# Designing a nanobody against a ribosomal subunit interface protein

The target is a ribosomal subunit interface protein from the Bacteroidota/Chlorobiota group.

Target sequence: MTTEVTFRHFDAKKHPTLHDMALESADKFTQYHSTILSTHVEFTNEPEEKVVEFRVNANGKVVVASDNTDDFKKSLAGAEDKMIRQLKKLKTKTNNHDHERFAPETDKPEF

Starting nanobody, numbered sequentially rather than by an antibody scheme: QVQLVESGGGSVQAGGSLRLSCAASGSSFIILYMGWYRQAPGKQRELVAAIYSDGDIKYADFVKGRFTISRDNAKNTVYLQMNSLKPEDTAVYYCKARVVGLLPGGGSEPYWGQGTQVTVSS

Computed backbone of the complex, before any changes:
């Protein structure tokens, strides 16, 4: 498993704990899916909000979640919660075949 | 690659209602969330409401139950029902979508509509 952390539009040195917190989040995801191949974490500073995005490759299926608040740590916690919910659904969907709420499908545009 | 078309702005008296719509179009994209932001003269653009791909919803504190965001997935359209409007709600309202590219090495990018004016007179 590889984890990559990216910082956009800000100086990561001014937020020294974010990298380690992102690695902790990525480690938690392995508790919710048996085969996590990679995790990418992106922190983006925008004028209106601080965005955190997780992109997780779970056994060849890519799952994406994000949150956006006025604080990177809040955004990280929110995005983590959303990713965990998505990973739980992926496990349930594999076992259960599709009494699904909204989830990305591989062959069509997503919203 | 993604186009956002807003509608529904206009002028109303205080206490009135407006419904904003924003349709997303384009190809080969995944929307992480869509939302409404507003900007009054001399102020920074601020979040009003957002709806996420998992159905989760967020409102700014100033909304206080007066606005409702909703989504029609078949049309890739979000709506903002604005009730009990106040003069301080006067602003340009922008639709935003945060979109993930399907190509390697891509994070997400914001796309913005052109904005629609909402004016609430006392």
């Amino acid at each position: 498993m590889t984890t990559e952390v990216t910082f956009r539009h800000f100086d990561a040195k001014k937020h020294p704990t974010l990298h380690d917190m992102a690695l902790e989040s990525a480690d938690k995801f392995t508790q919710y899916h048996s085969t996590i191949l990679s995790t990418h974490v992106e922190f983006t500073n925008e004028p209106e909000e601080k965005v955190v995005e997780f992109r997780v490759n779970a056994n060849g299926k890519v799952v994406v979640a994000s949150d956006n608040t006025d604080d990177f740590k809040k955004s990280l916690a929110g995005a983590e919660d959303k990713m965990i919910r998505q990973l739980k659904k992926l496990k349930t969907k594999t076992n259960n075949h599709d009494h699904e709420r909204f989830a990305p499908e591989t062959d069509k545009p997503e919203f | 690659q993604v186009q956002l078309v807003e509608s529904g702005g206009g002028s109303v008296q205080a206490g009135g209602s407006l419904r904003l719509s924003c349709a997303a179009s384009g190809s080969s994209f995944i929307i992480l969330y869509m939302g409404w932001y507003r900007q009054a003269p001399g102020k920074q653009r601020e979040l009003v409401a957002a709806i996420y791909s998992d159905g989760d919803i967020k409102y700014a504190d100033f909304v206080k139950g007066r606005f409702t965001i909703s989504r029609d997935n078949a049309k890739n359209t979000v709506y903002l029902q604005m009730n009990s409007l106040k003069p301080e709600d006067t602003a340009v309202y922008y639709c935003k979508a945060r979109v993930v590219g399907l190509l390697p090495g891509g994070g997400s990018e914001p796309y913005w509509g052109q904005g629609t004016q909402v004016t609430v007179s006392s």

All structures here are predicted, and every binding outcome is computed from them rather than measured.

## 1. Mutant Y33H/D54E/G101Q

Y33H/D54E/G101Q is predicted to make the nanobody a far looser binder than the starting design, which we keep. Originally, Y33 in CDR1 hydrogen-bonds to target E49 and lies against target N68, D54 in CDR2 forms a salt bridge with target R85, and G101 in CDR3 grazes target R55. The mutant has no reliable docking geometry, so we cannot tell which substitution is responsible.

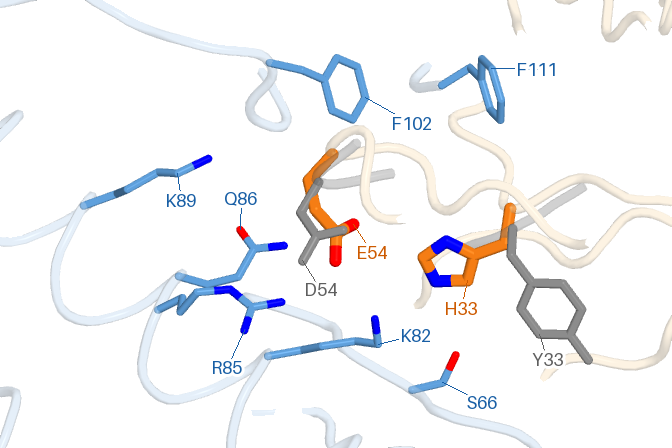
D54E and Y33H, laid onto the earlier pose near target S66, K82, R85 and Q86, with old side chains gray, new ones orange and target residues blue. Each close-up shows one of several predicted models, with close polar atoms joined by dashes; only those that persist from model to model count as bonds in the text.

## 2. Mutant S53Y

Here we model S53Y, and it appears to enhance predicted binding. The small CDR2 serine only brushes target Q86 and F102, whereas the tyrosine packs against target V64 and F102. The pose shifts, and binder Y52 gains contact with target S66. The ring plausibly covers nonpolar surface that serine cannot reach. This mutant becomes the best design so far.

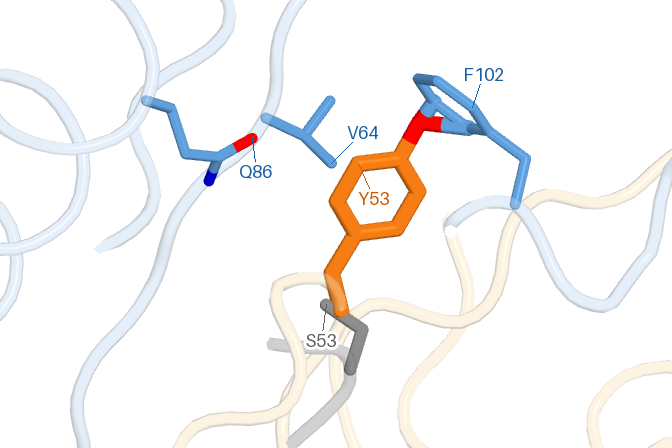
S53Y with target V64, Q86 and F102.

## 3. Mutant S28D

In the presence of S28D, predicted binding is diminished. S28 in CDR1 lightly touches target F111, while the aspartate finds no lasting partner, and binder Y52 loses target S66. A negative charge may be unwelcome near the target's acidic C-terminus, though such slight contacts explain little. We keep serine.

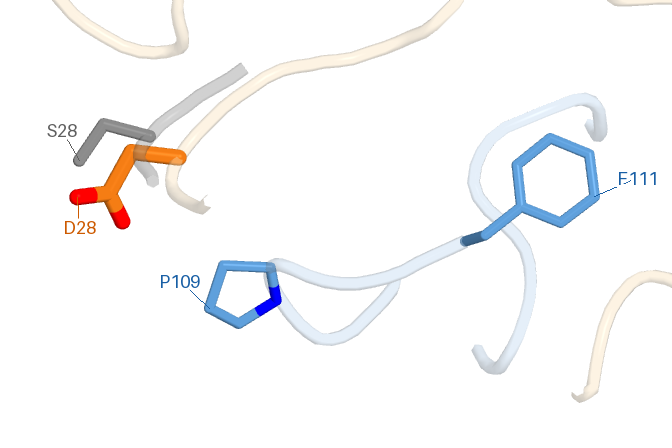
S28D with target P109 and F111.

## 4. Mutant I30E/E109W

Introduced into the binder, I30E/E109W gives a predicted affinity that is severely compromised. In CDR1, position 30 trades a glancing contact with target V64 for one with target K108. In CDR3, tryptophan lies against target R8 but cannot keep the salt bridge that E109 makes. The binder moves, gaining contacts with the target's C-terminal tail while its Y52, Y53 and D54 lose target S66, V64 and Q86, respectively. The new contacts seem a poor exchange, and neither substitution is kept.

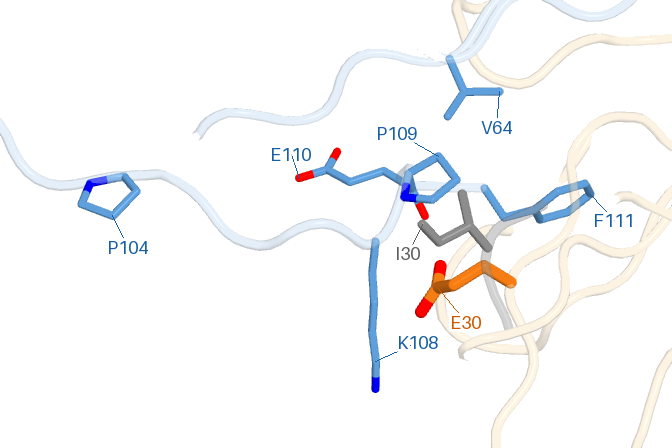
I30E with target V64, K108, P109 and F111.

## 5. Mutant D54Y/K58S

Binding under D54Y/K58S is predicted to be roughly preserved. Binder Y54 retains the aspartate's contact with target Q86 and adds target V63. Serine at CDR2 position 58 gives up the lysine's salt bridge to target D67 and its hydrogen bond to the target N68 backbone. In the shifted pose, framework R45 also loses its salt bridge to target E48. Added packing may offset the lost polar contacts, but the best design so far stays unchanged.

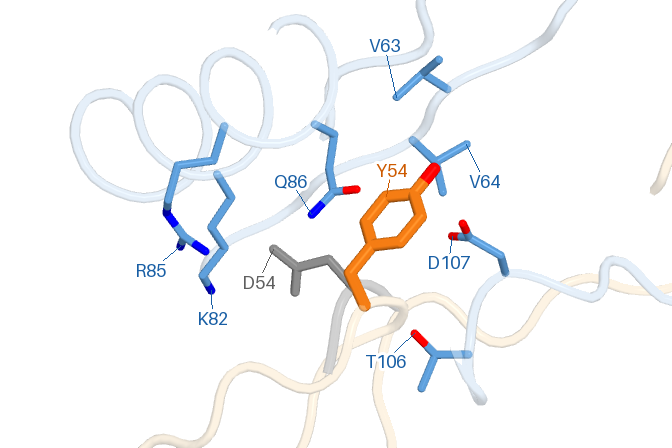
D54Y with target V63, V64, R85 and Q86.

## 6. Mutant V100Y/L102Y

The V100Y/L102Y mutant, built from the best design so far, is predicted to be the weaker binder. In CDR3, position 100 rests against target R55 as either valine or tyrosine, and position 102 has no steady partner either way. The pose changes: binder I31 and M34 reach target F111, but contacts with target S66, Q86 and E42 are lost. The extra bulk seems to displace the binder without gaining partners of its own, and we discard it.

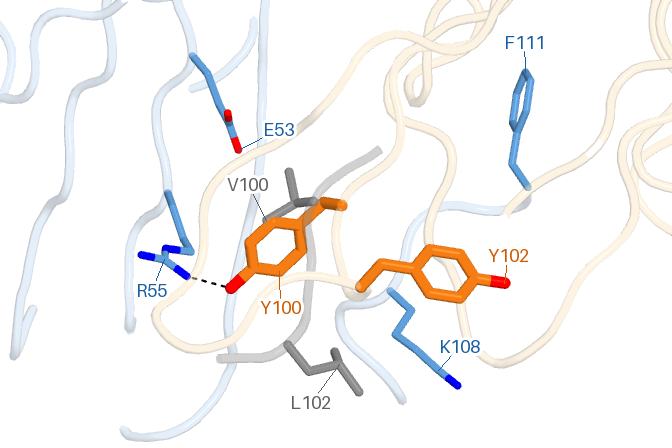
V100Y and L102Y with target E53, R55, K108 and F111.

## 7. Mutant Y33F/D54S/L103S

Y33F/D54S/L103S likely makes the nanobody a looser binder, by prediction, and is not retained. Lacking a hydroxyl, binder F33 sits against target E48 and E49 without the hydrogen bond to E49. Binder S54 lets go of target Q86, while S103 in CDR3 gains a backbone hydrogen bond to target R55. As the pose shifts, framework Y37 also loses its hydrogen bond to target E49, and binder L32 leaves target E53 and V64. Depriving a carboxylate of its donors could be costly, but no substitution is isolated here.

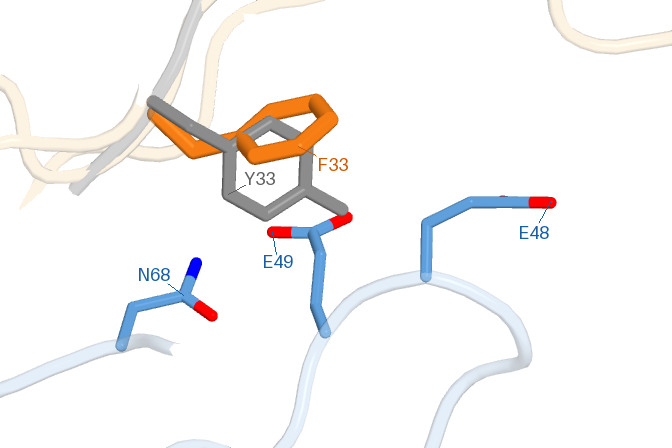
Y33F with target E48, E49 and N68, the old binder laid onto the new pose.

## 8. Mutant Y33F/Y53S

We next model Y33F/Y53S, which appears to impair predicted binding greatly. Binder F33 only skims target E49 and N68, and returning position 53 to serine removes the packing with target V64 and F102. CDR2 also loses contacts with target S66, K82 and Q86. Undoing S53Y presumably accounts for part of the decline, and the missing hydroxyl may add to it. Both tyrosines stay.

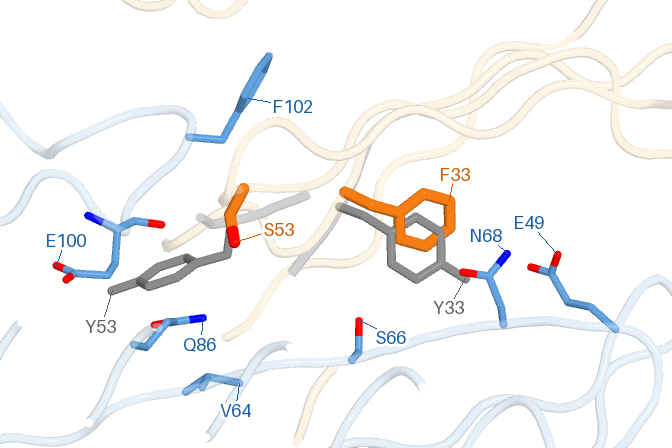
Y53S and Y33F with target E49, V64, N68 and F102.

## 9. Mutant L32F/G106S

With L32F/G106S present, predicted binding is enhanced. In CDR1, phenylalanine keeps the leucine's contacts with target E53 and V64 and extends to A65 and S66; a flat ring suits this exposed stretch of β-sheet. In CDR3, S106 makes a backbone hydrogen bond to target R55, which glycine merely grazes. The pose adjusts, bringing binder I30 onto target V64 and binder I31 and M34 onto target F111. Either substitution could drive the gain, and both join S53Y in the best design so far.

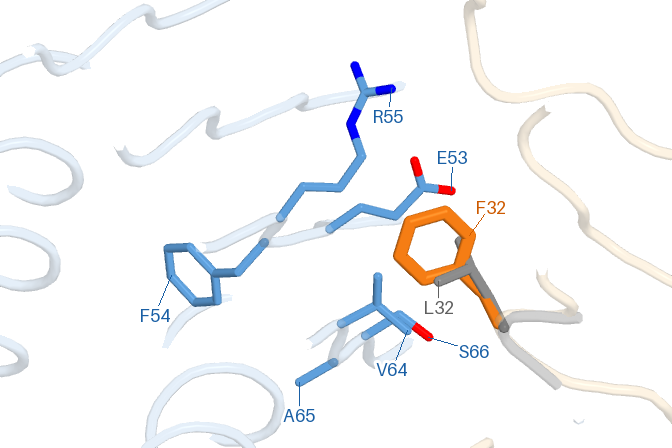
L32F with target E53, V64, A65 and S66.

## 10. Mutant F29S/Y33L/K58Y

Introducing F29S/Y33L/K58Y gives a computed affinity that is badly compromised, and the mutant is dropped. It removes the CDR1 ring resting on target P109, the hydroxyl bonded to target E49 and the charge paired with target D67. No dependable pose emerges. Since K58 was replaced without a net penalty in mutant 5, its loss alone is a doubtful explanation.

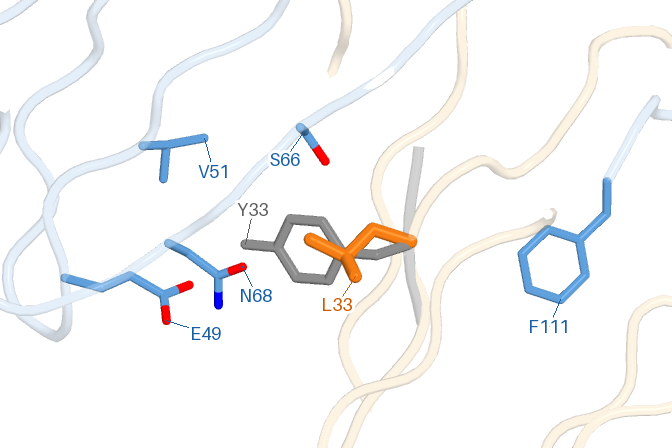
Y33L laid onto the earlier pose, with target E49, V51, S66 and N68.

## 11. Mutant M34F/D56E/P110K

Under M34F/D56E/P110K, predicted binding is heavily impaired. Beforehand, M34 in CDR1 touches target F111, D56 in CDR2 lies against target K82 and pairs with target R85, and P110 in CDR3 touches target E46. Glutamate preserves the charge, and lysine might seem suited to an acidic neighbor, yet the model cannot place the mutant with confidence. The cause is unresolved, and none is carried forward.

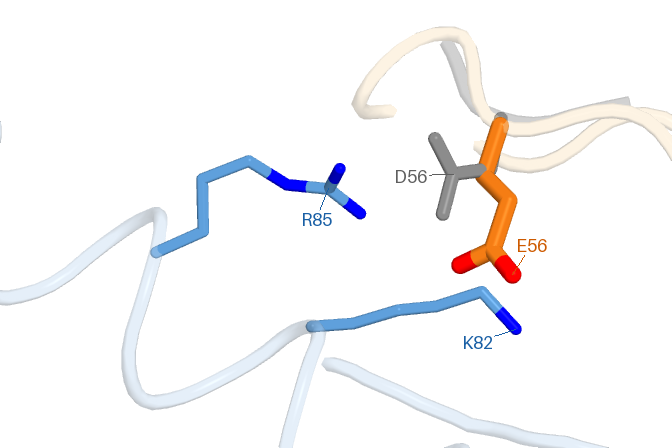
D56E laid onto the earlier pose, with target K82 and R85.

## 12. Mutant Y33P

The Y33P mutant is predicted to be much weaker than the best design so far, and it has no trustworthy pose. Proline can neither donate the hydrogen bond to target E49 nor match the ring's contact with target N68, and it may also distort the binder's backbone. This single substitution strengthens the case for Y33, which we keep, although it does not isolate the hydroxyl's role.

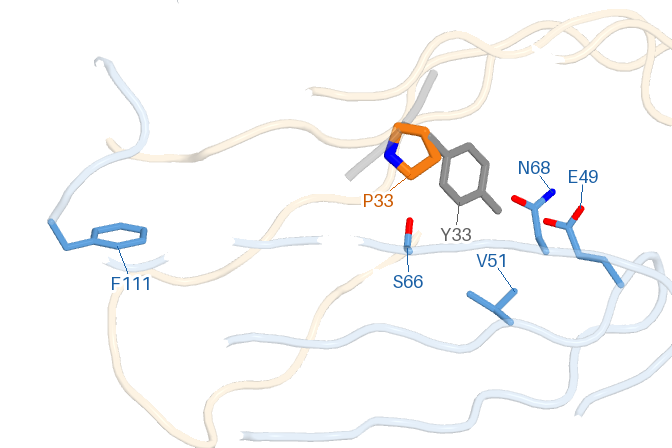
Y33P with target E49, V51, S66 and N68.

## 13. Mutant S28L/Y53A

S28L/Y53A is expected to make a far looser binder. Binder position 28 has no steady target contact before or after. Binder Y53 now spans target V64, Q86, E110 and F111, whereas alanine only brushes V64. The pose shifts, and target F111 loses binder I31, M34 and framework R71. In this setting the ring may help hold the target's tail, though the leucine could also contribute to the decline. We keep neither.

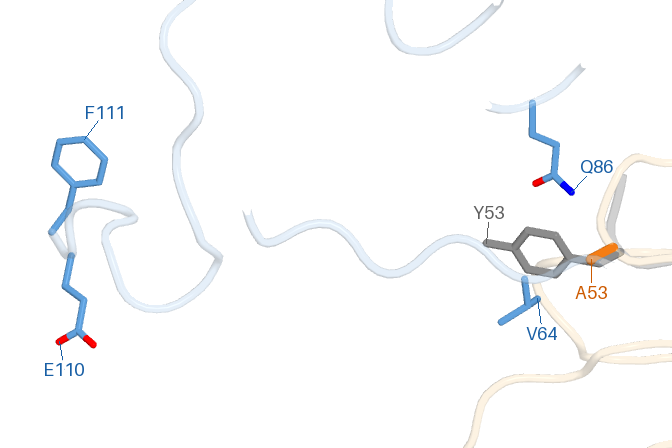
Y53A with target V64, Q86, E110 and F111.

## 14. Mutant D54S

Modeled on its own, D54S appears to impair predicted binding sharply. In the best design so far, D54 lies against K82 and Q86 on the target helix and forms a salt bridge with R85; serine keeps none of these. The binder slides, with its F32 moving from target E53 toward D67 and N68, and its I30 and I31 losing target V64 and F111. The penalty belongs to this substitution, but that does not prove the charge is required. We keep D54.

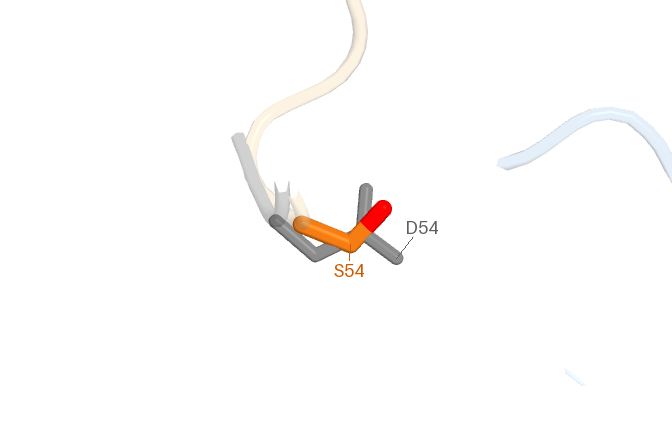
D54S, the old binder laid onto the new pose, with no target residue near enough to be drawn.

## 15. Mutant I30Y/D54W/E109L

In the presence of I30Y/D54W/E109L, computed binding is greatly diminished, with no credible pose. The substitutions enlarge the residue touching target V64 and remove the acids paired with target R85 and R8. Crowding and lost charge pairing are both possible causes, and we cannot separate them. The best design so far stands.

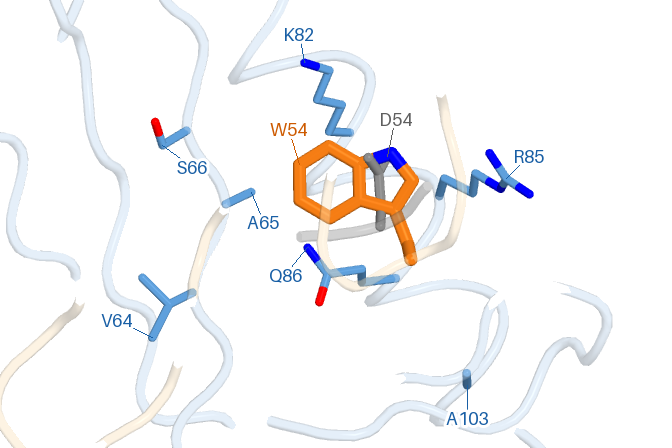
D54W with target V64, K82, R85 and Q86.

## 16. Mutant D56S/S108N

Placed in the binder, D56S/S108N gives a predicted affinity that is strongly compromised. Binder S56 only skims target K82 and R85, losing the salt bridge. In CDR3, N108 keeps the backbone hydrogen bond to target R8, but its side chain bonds to target E42 instead of E53. The pose moves, and binder Y33 loses its hydrogen bond to target E49. The missing charge beside a basic helix is a plausible contributor. Both substitutions are discarded.

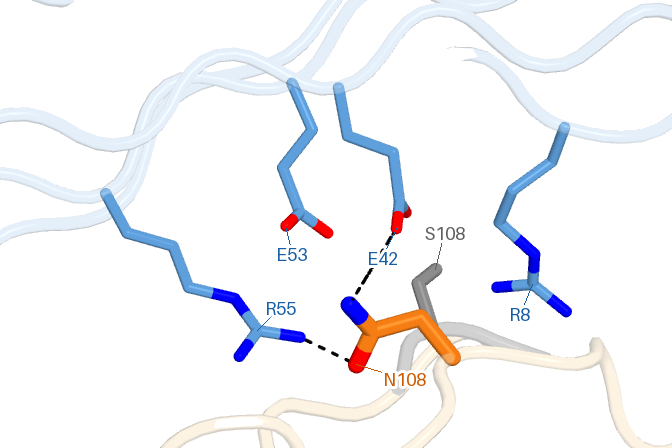
S108N with target R8, E42, E53 and R55.

## 17. Mutant D54G/G101L

Predicted binding under D54G/G101L is essentially preserved, so the best design so far is unchanged. Binder G54 gives up the aspartate's contacts, including the salt bridge to target R85, and just grazes target K89 and E110. Binder position 101 has no steady partner either way. That salt bridge therefore looks dispensable. Glycine may allow a loop conformation that serine disfavors, but the contacts do not explain their difference.

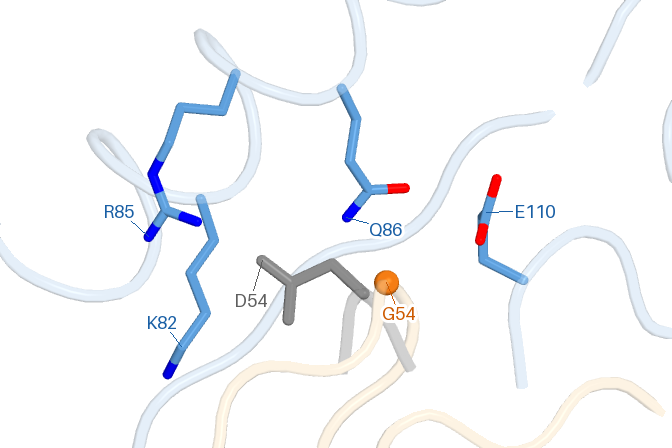
D54G with target K82, R85, Q86 and E110.

## 18. Mutant S27H/F32R/M34W

The S27H/F32R/M34W mutant is predicted to be by far the weaker binder, and is set aside. All three positions lie in CDR1, where S27 touches target D107, F32 covers target E53, V64, A65 and S66, and M34 meets target F111. No convincing pose is found. Arginine may suit the partly nonpolar strand poorly, or tryptophan may crowd its surroundings, but both are conjectures.

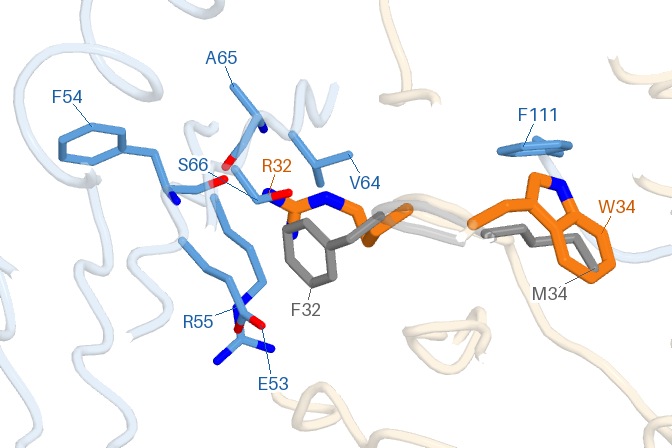
F32R and M34W laid onto the earlier pose, with target E53, V64, S66 and F111.

## 19. Mutant Y53A/D54G/P110A

Y53A/D54G/P110A is predicted to make a tighter binder than the best design so far. Binder A53 gives up the tyrosine's broad packing but makes a backbone hydrogen bond to target Q86. Binder G54 lightly touches target Q86, K89 and E110, and binder A110 has only slight contact with target E46, where proline rested. Binder F32 loses target A65, and binder Y37 loses target E48.

Compare mutant 13, where Y53A sits beside D54 and predicted binding falls steeply. A neighboring glycine may let the CDR2 backbone approach the helix, although P110A or the absence of S28L could also matter. All three substitutions are kept.

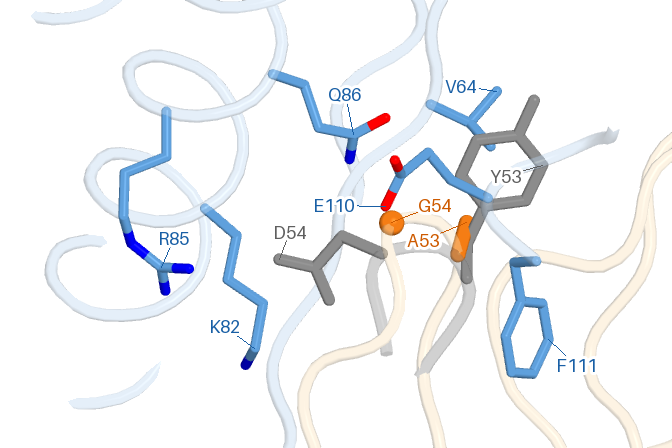
Y53A and D54G with target V64, K82, R85, Q86 and F111.

## The resulting design

Mutant 19 is the overall best. It differs from the start by L32F/S53A/D54G/G106S/P110A, has a confidently modeled interface, and is predicted to bind far more strongly.

Final sequence: QVQLVESGGGSVQAGGSLRLSCAASGSSFIIFYMGWYRQAPGKQRELVAAIYAGGDIKYADFVKGRFTISRDNAKNTVYLQMNSLKPEDTAVYYCKARVVGLLPGSGSEAYWGQGTQVTVSS

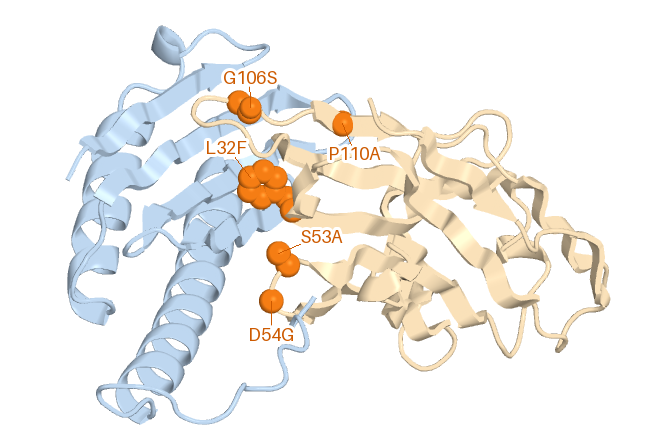
The whole final complex, with the target pale blue, the binder pale orange and side chains that differ from the start as orange spheres.

## What this target wants from a binder

The predictions favor hydrogen-bond donors and positive charges facing the target's acidic E46, E48, E49 and E53. Binder Y33 and Y37 hydrogen-bond to target E49, while binder R45, K96 and R98 supply salt bridges across this patch. Every mutant replacing Y33 is predicted to bind less well; the other four positions are untested.

Across the target's sheet, the models favor an aromatic F32 in the binder, with nonpolar I30 and V100 and aromatic Y52 nearby. Binder I31, I51, R71 and N73 gather around target F111. The binder's small polar S108 bonds to target R8, E42 and E53, and its acidic D56 and E109 meet target R85 and R8. Evidence for these three comes only from combined substitutions. Binder K58 pairs with target D67 but seems more negotiable.

Beside the target helix, the predictions favor treating binder positions 53 and 54 together: tyrosine with aspartate works, and alanine with glycine does better when accompanied by A110. They argue against proline at binder position 33, serine at 54 and aspartate at 28, and give no support to extra bulk at 100 and 102.